The site on this Mycoplasma DUF951 domain-containing protein poses a mixed chemical problem. A loop rich in lysine and proline lies beside strands bearing aliphatic side chains, so a binder must accommodate positive charge, cover nonpolar surface and replace the water it strips from the backbone. The binder here is an antibody Fv. All structures and binding outcomes below come from computation, not measurement.

Target sequence: MISPQDYQLGTIITLKKPHPSKTIEWEVVRLGLDIKLKSTTVENTYIIMERPSFHKRVKLIIKK

Starting design: VH: EVKLVESGGGLVAPGGSLKLSCAASGFTFKKYYLSWVRQTPEKRLEWVAYILGYGSRTYYPDTVKGRFTISRDNAKNTLYLQMSSLKSEDTAIYYCIRFSVHNDYWGQGTTLTVSS VL: DVLMTQTPLSLPVSLGDQASISCRSSQTLLDDWGENLLEWYLQKPGQSPKLLIYRASNRASGVPDRFSGSGSGTDFTLKISRVEAEDLGVYYCFQFFNYIWTFGGGTKLEIK

This is the structural model for those sequences.
Amino acid sequence: MISPQDYQLGTIITLKKPHPSKTIEWEVVRLGLDIKLKSTTVENTYIIMERPSFHKRVKLIIKK
Amino acid sequence: EVKLVESGGGLVAPGGSLKLSCAASGFTFKKYYLSWVRQTPEKRLEWVAYILGYGSRTYYPDTVKGRFTISRDNAKNTLYLQMSSLKSEDTAIYYCIRFSVHNDYWGQGTTLTVSS
Amino acid sequence: DVLMTQTPLSLPVSLGDQASISCRSSQTLLDDWGENLLEWYLQKPGQSPKLLIYRASNRASGVPDRFSGSGSGTDFTLKISRVEAEDLGVYYCFQFFNYIWTFGGGTKLEIK
Repeated sequence: MISPQDYQLGTIITLKKPHPSKTIEWEVVRLGLDIKLKSTTVENTYIIMERPSFHKRVKLIIKK
Repeated sequence: EVKLVESGGGLVAPGGSLKLSCAASGFTFKKYYLSWVRQTPEKRLEWVAYILGYGSRTYYPDTVKGRFTISRDNAKNTLYLQMSSLKSEDTAIYYCIRFSVHNDYWGQGTTLTVSS
Repeated sequence: DVLMTQTPLSLPVSLGDQASISCRSSQTLLDDWGENLLEWYLQKPGQSPKLLIYRASNRASGVPDRFSGSGSGTDFTLKISRVEAEDLGVYYCFQFFNYIWTFGGGTKLEIK
């Protein structure tokens, strides 16, 4: 499981489960109470999730 | 306009090697993952490989793992599939694909025939 | 491994008939976001496959409303309410629930 020190704005990650948009790589674009992820491949496609959920769902950190 | 053009297909003996290319235009190539899908003579569609845009991570089904290598040259906007230890079962039309939510972009395909 | 079983293999019809094609998966395709990661493609003669339906029931751009997708979990259906000549070809279902992607075996829609 990742920790808050493993990621920052601009970090690229993958998720354990695929997303309906077929997005594989996600960019961290907001670090607040929630984490906002932006699709690197599909316009206007975002996921917002609470930090504990984010830590459980991340499969890989591709680029810090 | 998104465009994908495959090339490099041909006739190869069993055990041989061949490298396919896919020239891409009309989109920011390095941001997108790309895939190869093949269609057998029996008209079955089989996913063969995909490669992520930002990291050089690659994914393969067991049927081709260890024999095929997908790669990309982001400076040339070109996707490749290096195939080795070819078998008759690899005979197919090979398509280069950029998947999307509402529309996929498929090339027209390039044909590999593996025959004695 | 998600196996995709498509029936029938061949579906002869008369123009104007309703057509129904089935796709079953060996495990659920319903994801954590409440969406089914199931698509339908049509390959017309001499062409590359083209996306017809995404997320089980949504028509891709330019797809006529005579096409409808339904189902959830493991059982999915594509219906064509009134078959036209331009609908002939091979239909495939496709899953991307796991990062190992698979297609159904195909259903050829053809004229009696």

Numbering runs sequentially along each chain. Binder residues are marked VH or VL, and unmarked residues belong to the target.

## Trial 1: VL 31

With tyrosine in place of VL Asp31, computed binding goes down. The aspartate lies against Pro20. A ring may be too bulky there, but the variant cannot be placed reliably enough to tell.

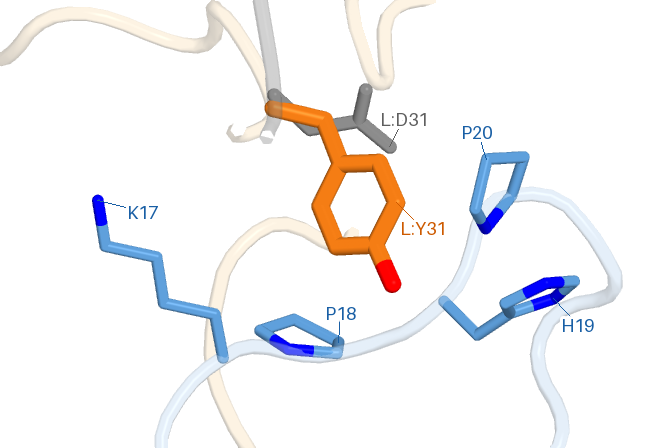
Tyrosine (orange) in place of VL Asp31 (gray), with target residues Lys17 to Pro20 (blue). Dashes in these pictures mark polar contacts in a single prediction; the text counts only contacts that most of the models share.

## Trial 2: VH 32 and 33, VL 35 and 96

Threonine in place of VH Tyr32, glutamine in place of VH Tyr33, valine in place of VL Glu35 and histidine in place of VL Phe96 give a predicted loss. Originally, VH Tyr33 covers Lys22, Ile24 and Thr41, and both VL residues meet Pro20. Lost packing is plausible, though the new geometry is uncertain.

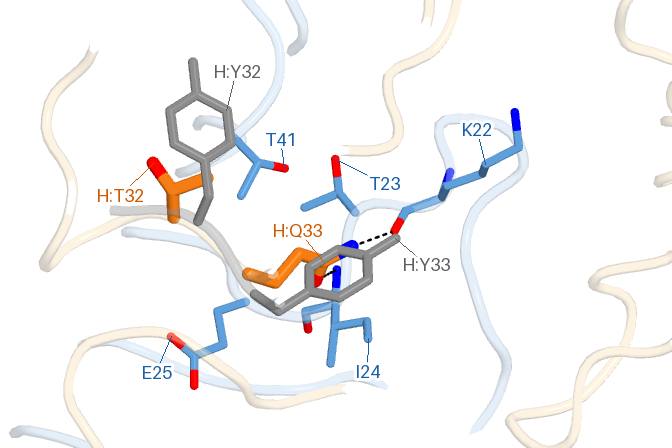
Threonine and glutamine in place of VH Tyr32 and Tyr33, near Lys22, Ile24 and Thr41.

## Trial 3: VH 32, VL 35, 94 and 99

Aspartate goes in place of VH Tyr32, with proline, tyrosine and histidine in place of VL Glu35, Phe94 and Tyr99. Predicted affinity falls. VL Tyr99 has the most to lose, hydrogen-bonding to the Leu15 backbone and resting on Lys17, Pro18 and Ile24, but no dependable structure shows what survives.

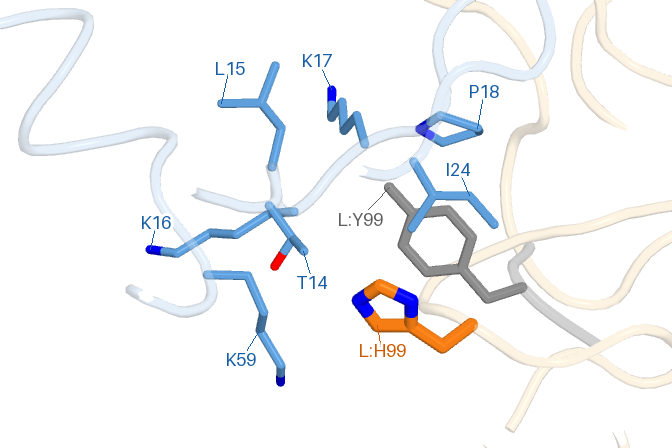
Histidine in place of VL Tyr99, near Leu15, Lys17, Pro18 and Ile24.

## Trial 4: VH 53

Tryptophan in place of VH Gly53 sends computed binding down. The glycine makes no stable contact and the variant's placement is unresolved, so contacts offer no explanation.

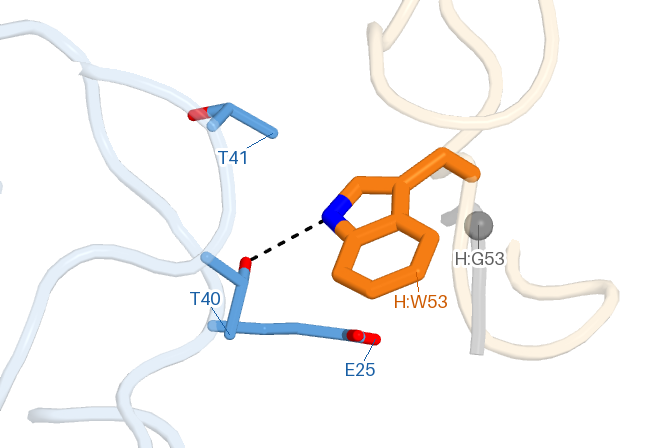
Tryptophan in place of VH Gly53, near Glu25, Thr40 and Thr41.

## Trial 5: VH 53 and 100, VL 98

Alanine in place of VH Gly53, asparagine in place of VH Ser100 and threonine in place of VL Asn98 bring a large predicted gain, and all enter the working design. The backbone of VH Ala53 now hydrogen-bonds to Glu25. VH Asn100 only brushes Ser21, Lys22, Thr41 and Val42, VL Thr98 stays peripheral, and VL Asp31 and Trp33 lose some packing. A methyl group may steady the VH loop where tryptophan is too large, but no single substitution can take the credit.

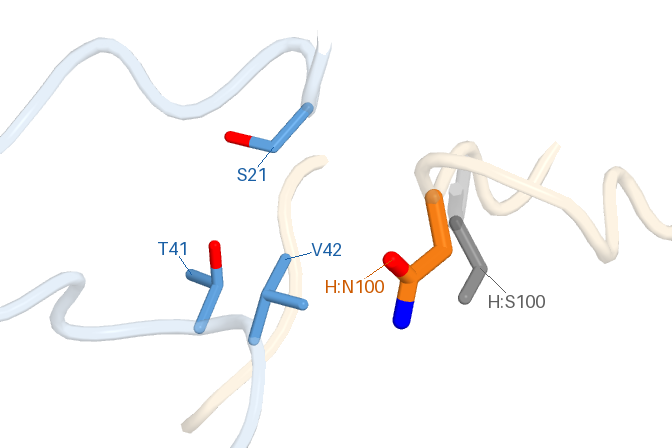
Asparagine in place of VH Ser100, near Ser21, Thr41 and Val42.

## Trial 6: VH 33, VL 39 and 55

With phenylalanine in place of VH Tyr33, and valine and glutamine in place of VL Glu39 and Arg55, predicted affinity falls sharply. Lacking the hydroxyl, VH Phe33 still touches Ile24 but loses the tyrosine's hydrogen bonds to the Ile24 and Glu25 backbone. VL Val39 gives up the salt bridge to Lys22. A new bond from VL Gln55 to the Pro20 backbone apparently cannot compensate.

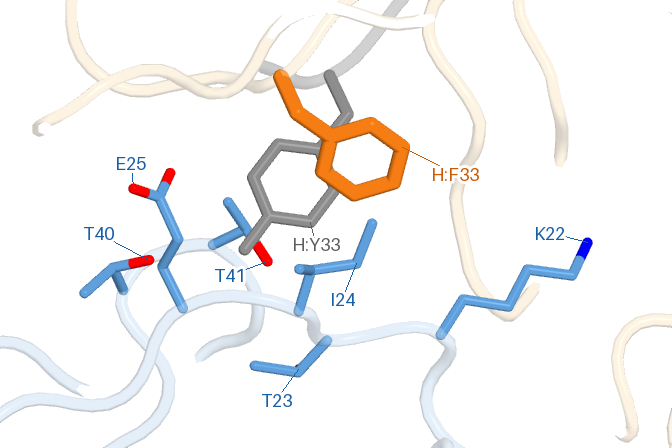
Phenylalanine in place of VH Tyr33, near Ile24, Glu25 and Thr41.

## Trial 7: VH 59 and 104, VL 32 and 37

Leucine and asparagine in place of VH Tyr59 and Asp104, with arginine and glutamate in place of VL Asp32 and Leu37, produce a large predicted loss. In the working design, VH Asp104 pairs with Lys22, and VL Asp32 with Lys17 and Arg57. Neutralizing one acid and reversing the other probably suits this basic surface poorly, although no trustworthy complex emerges.

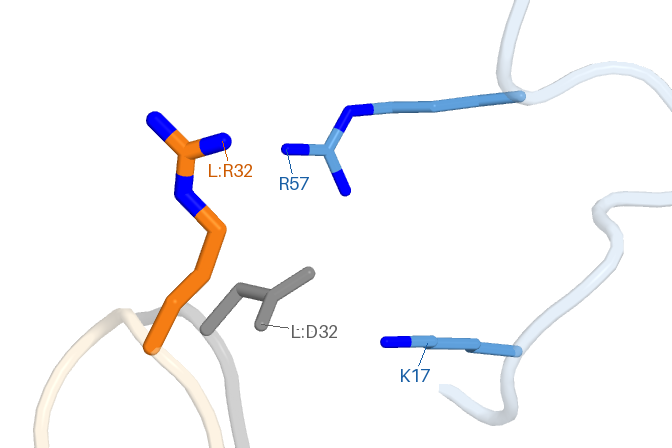
Arginine in place of VL Asp32, overlaid on the earlier design's pose beside Lys17 and Arg57.

## Trial 8: VH 101

With aspartate in place of VH Val101, predicted affinity rises, and the substitution is kept. Valine simply leans on Ser21. Aspartate keeps that contact, reaches Val42 and adds backbone hydrogen bonds with Ser21 and Lys22, while VL Trp33 gains packing on His19, Pro20 and Ile47. Since the new bonds use the main chain, the acid may help by seating its loop closer to the basic target.

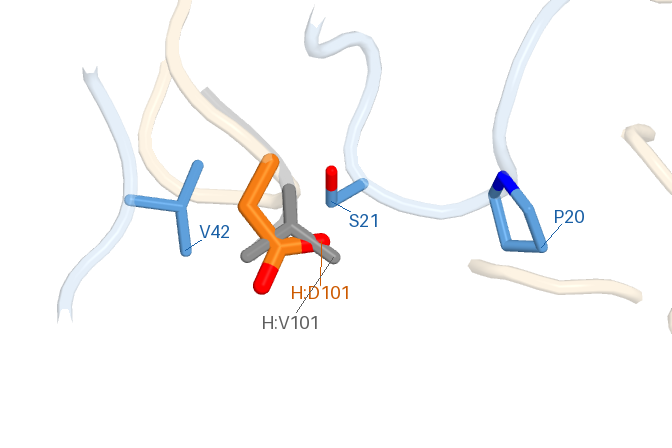
Aspartate in place of VH Val101, near Pro20, Ser21 and Val42.

## Trial 9: VH 33, VL 37, 55 and 97

Alanine goes in place of VH Tyr33, with serine, lysine and serine in place of VL Leu37, Arg55 and Phe97. Computed binding goes far down. VH Ala33 scarcely reaches Ile24 and Thr41, VL Ser37 lets go of Pro18 and Pro20, and VH Asp101 loses its backbone bonds. The smaller side chains probably leave the interface underfilled.

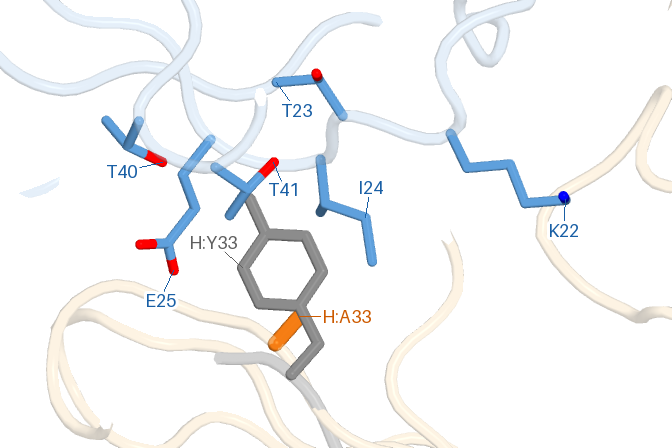
Alanine in place of VH Tyr33, near Ile24, Glu25 and Thr41.

## Trial 10: VH 52 and 100, VL 96 and 97

With tyrosine and proline in place of VH Leu52 and Asn100, and arginine and leucine in place of VL Phe96 and Phe97, predicted affinity falls steeply. The new arrangement is unclear. Still, proline cannot donate the asparagine's hydrogen bond to the Thr41 backbone, and arginine brings positive charge where a ring lay against Pro20 and Lys22.

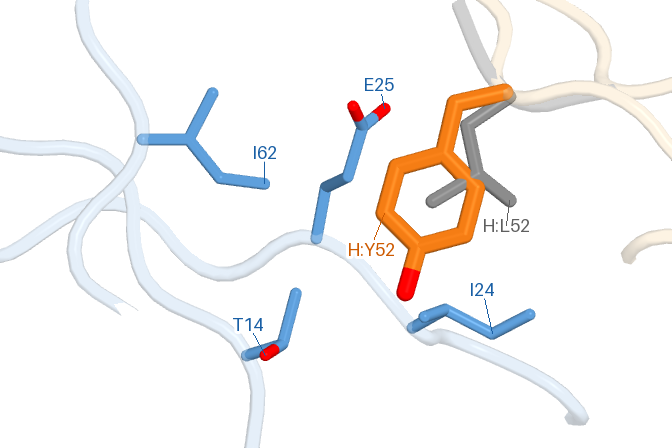
Tyrosine in place of VH Leu52, overlaid on the earlier design's pose beside Ile24 and Glu25.

## Trial 11: VH 31, VL 31, 55 and 99

Arginine in place of VH Lys31, with asparagine, methionine and phenylalanine in place of VL Asp31, Arg55 and Tyr99, gives a large predicted loss. VL Phe99 stays on Lys17 and Pro18 but loses Ile24 and the hydrogen bonds to the Leu15 and Lys17 backbone. The missing hydroxyl is a likely cause, though the backbone bonds of VH Asp101 also disappear.

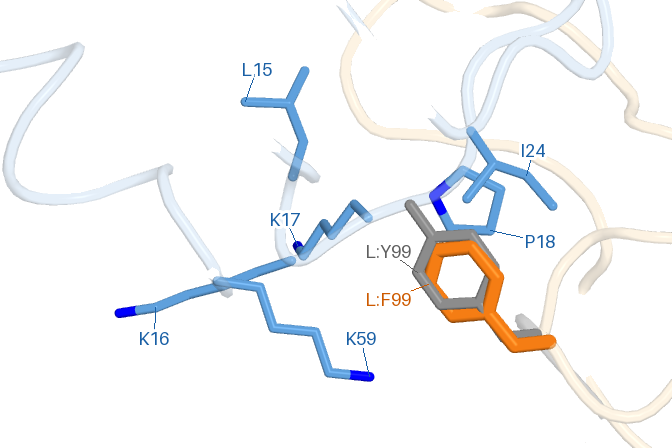
Phenylalanine in place of VL Tyr99, near Leu15, Lys17 and Pro18.

## Trial 12: VH 33

Asparagine in place of VH Tyr33 sends computed binding sharply down. The shorter side chain holds only Thr41, abandoning Thr23, Ile24 and Glu25, and VH Ala53 and Tyr54 lose their bonds to Glu25. This isolated substitution suggests that polarity is not enough without the ring's reach and surface.

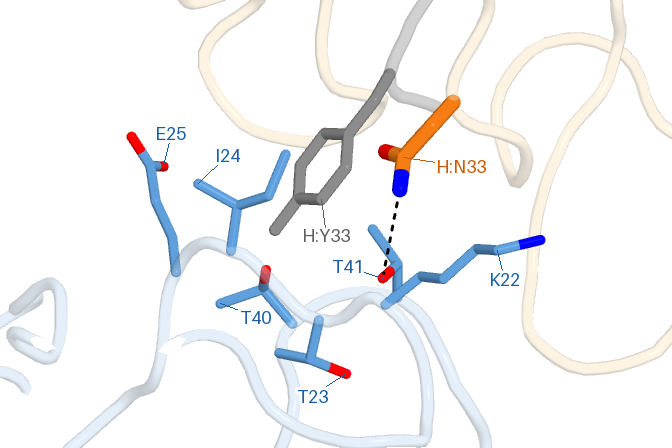
Asparagine in place of VH Tyr33, near Thr23, Ile24, Glu25 and Thr41.

## Trial 13: VH 59, VL 96 and 99

Histidine goes in place of VH Tyr59, with tryptophan and arginine in place of VL Phe96 and Tyr99. The predicted loss is large. VL Trp96 retains the old packing and adds His19, but VL Arg99 trades the tyrosine's contacts for a position near Lys59, where repulsion is likely.

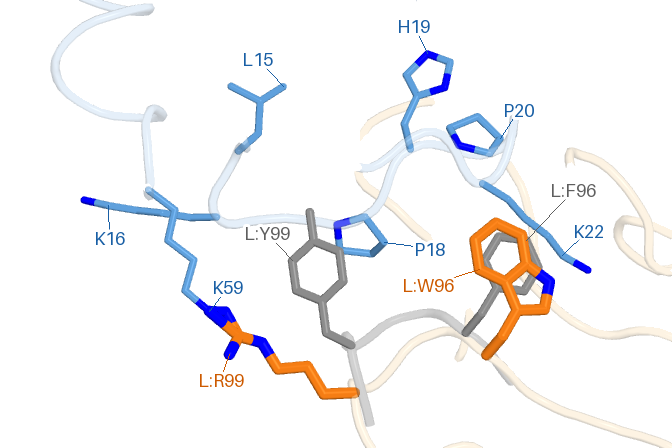
Tryptophan and arginine in place of VL Phe96 and Tyr99, near His19, Pro20 and Lys59.

## Trial 14: VL 35, 37, 96 and 99

With tyrosines in place of VL Glu35 and Phe96, and isoleucines in place of VL Leu37 and Tyr99, predicted affinity falls a long way. VL Tyr96 adds a hydrogen bond to the Pro20 backbone. However, VL Ile37 loses Pro18 and VL Ile99 merely grazes Lys59, which again points to the missing VL Tyr99.

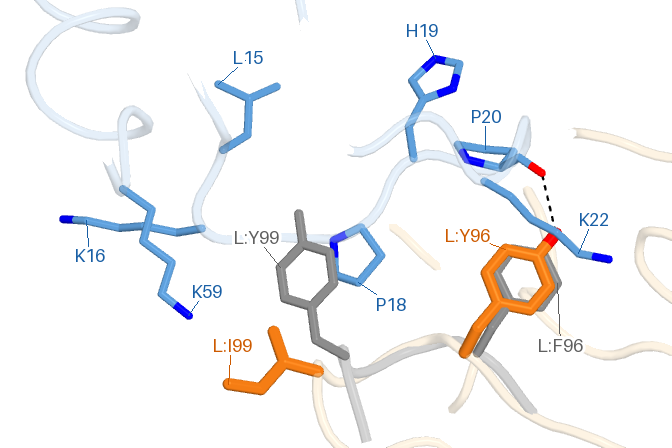
Tyrosine and isoleucine in place of VL Phe96 and Tyr99, near Leu15, Pro20 and Lys59.

## Trial 15: VH 33 and 101, VL 31 and 32

Leucine and tyrosine in place of VH Tyr33 and Asp101, with glutamate and asparagine in place of VL Asp31 and Asp32, bring a heavy predicted loss. The variant has no well-defined placement. Removing VH Tyr33 could be enough, and neutral VL Asn32 cannot keep the salt bridge to Lys17.

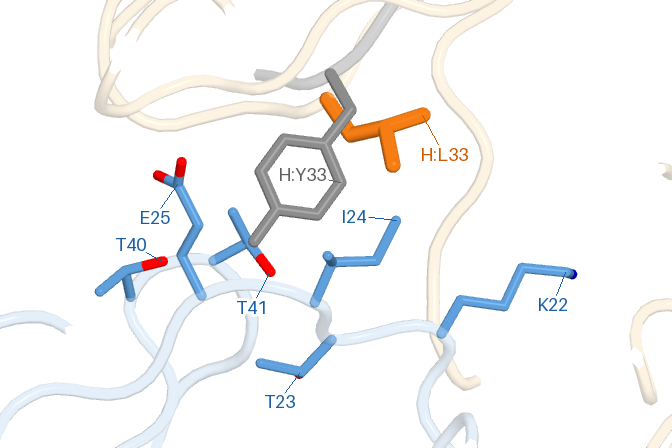
Leucine in place of VH Tyr33, near Ile24, Glu25 and Thr41.

## Trial 16: VH 50 and 57, VL 31 and 96

Lysine and tyrosine go in place of VH Tyr50 and Arg57, with serine and tyrosine in place of VL Asp31 and Phe96. Computed binding goes up, and all four join the working design. VH Lys50 still meets Ile24, VH Tyr57 still covers Leu60 and Ile62, and VL Ser31 remains marginal. VL Tyr96 bonds to the Pro20 backbone as in trial 14, now with VL Tyr99 present, although that residue loses its bond to Lys17. The added hydroxyl plausibly helps but is not tested alone.

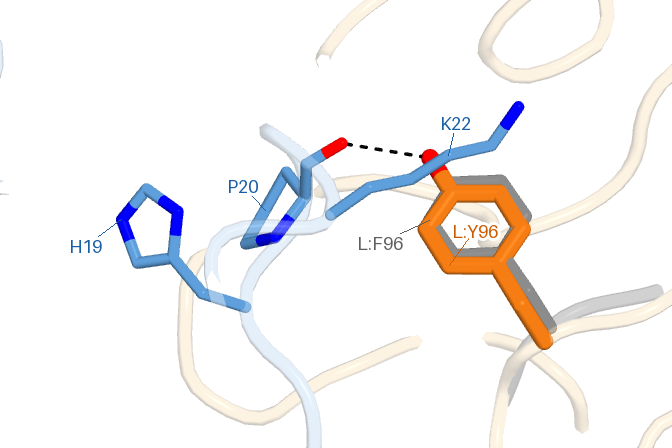
Tyrosine in place of VL Phe96, near His19, Pro20 and Lys22.

## Trial 17: VH 32, 57 and 99, VL 35

With asparagine, threonine and aspartate in place of VH Tyr32, Tyr57 and Phe99, and aspartate in place of VL Glu35, predicted affinity falls. VH Asp99 gains a salt bridge to Lys22, but VH Asn32 leaves Thr41, and VH Thr57 loses Leu60 and hardly reaches Ile62. The lost packing seems to outweigh another charge pair.

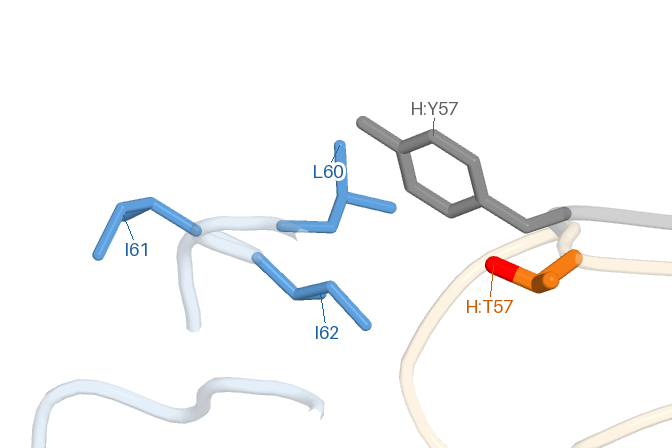
Threonine in place of VH Tyr57, near Leu60, Ile61 and Ile62.

## What the target asks of a binder

The best design comes from trial 16 and also carries the substitutions of trials 5 and 8. Its predicted affinity is far above the start, and its interface is modelled with confidence.

Final design: VH: EVKLVESGGGLVAPGGSLKLSCAASGFTFKKYYLSWVRQTPEKRLEWVAKILAYGSYTYYPDTVKGRFTISRDNAKNTLYLQMSSLKSEDTAIYYCIRFNDHNDYWGQGTTLTVSS VL: DVLMTQTPLSLPVSLGDQASISCRSSQTLLSDWGENLLEWYLQKPGQSPKLLIYRASNRASGVPDRFSGSGSGTDFTLKISRVEAEDLGVYYCFQYFTYIWTFGGGTKLEIK

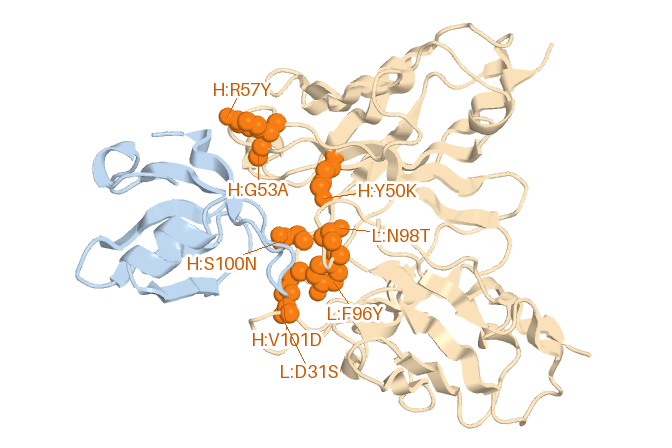
The final complex, with the target pale blue, the binder pale orange and side chains that differ from the start as orange spheres.

The predictions favor tyrosines that both cover the target's loop and hydrogen-bond to its backbone. In the final design, VH Tyr33 bonds to Lys22 and rests on Ile24, VL Tyr99 bonds to Leu15, and VL Tyr96 bonds to Pro20. The evidence is most direct for VH Tyr33, since the other two change only in combinations.

Around them, the predictions favor aspartate at VH 101 against Ser21 and, less certainly, a small residue at VH 53 beside Glu25 and asparagine at VH 100 against Thr41. They also favor keeping acids at VL 32 and 39 for Lys17 and Lys22, nonpolar bulk at VL 33 and 37 over the prolines, and a large side chain at VH 57 over Leu60 and Ile62. They argue against stripping the central tyrosines of ring or hydroxyl, putting bulky rings at VH 53 or VL 31, placing arginine beside the target's lysines, and trading packing for an extra salt bridge.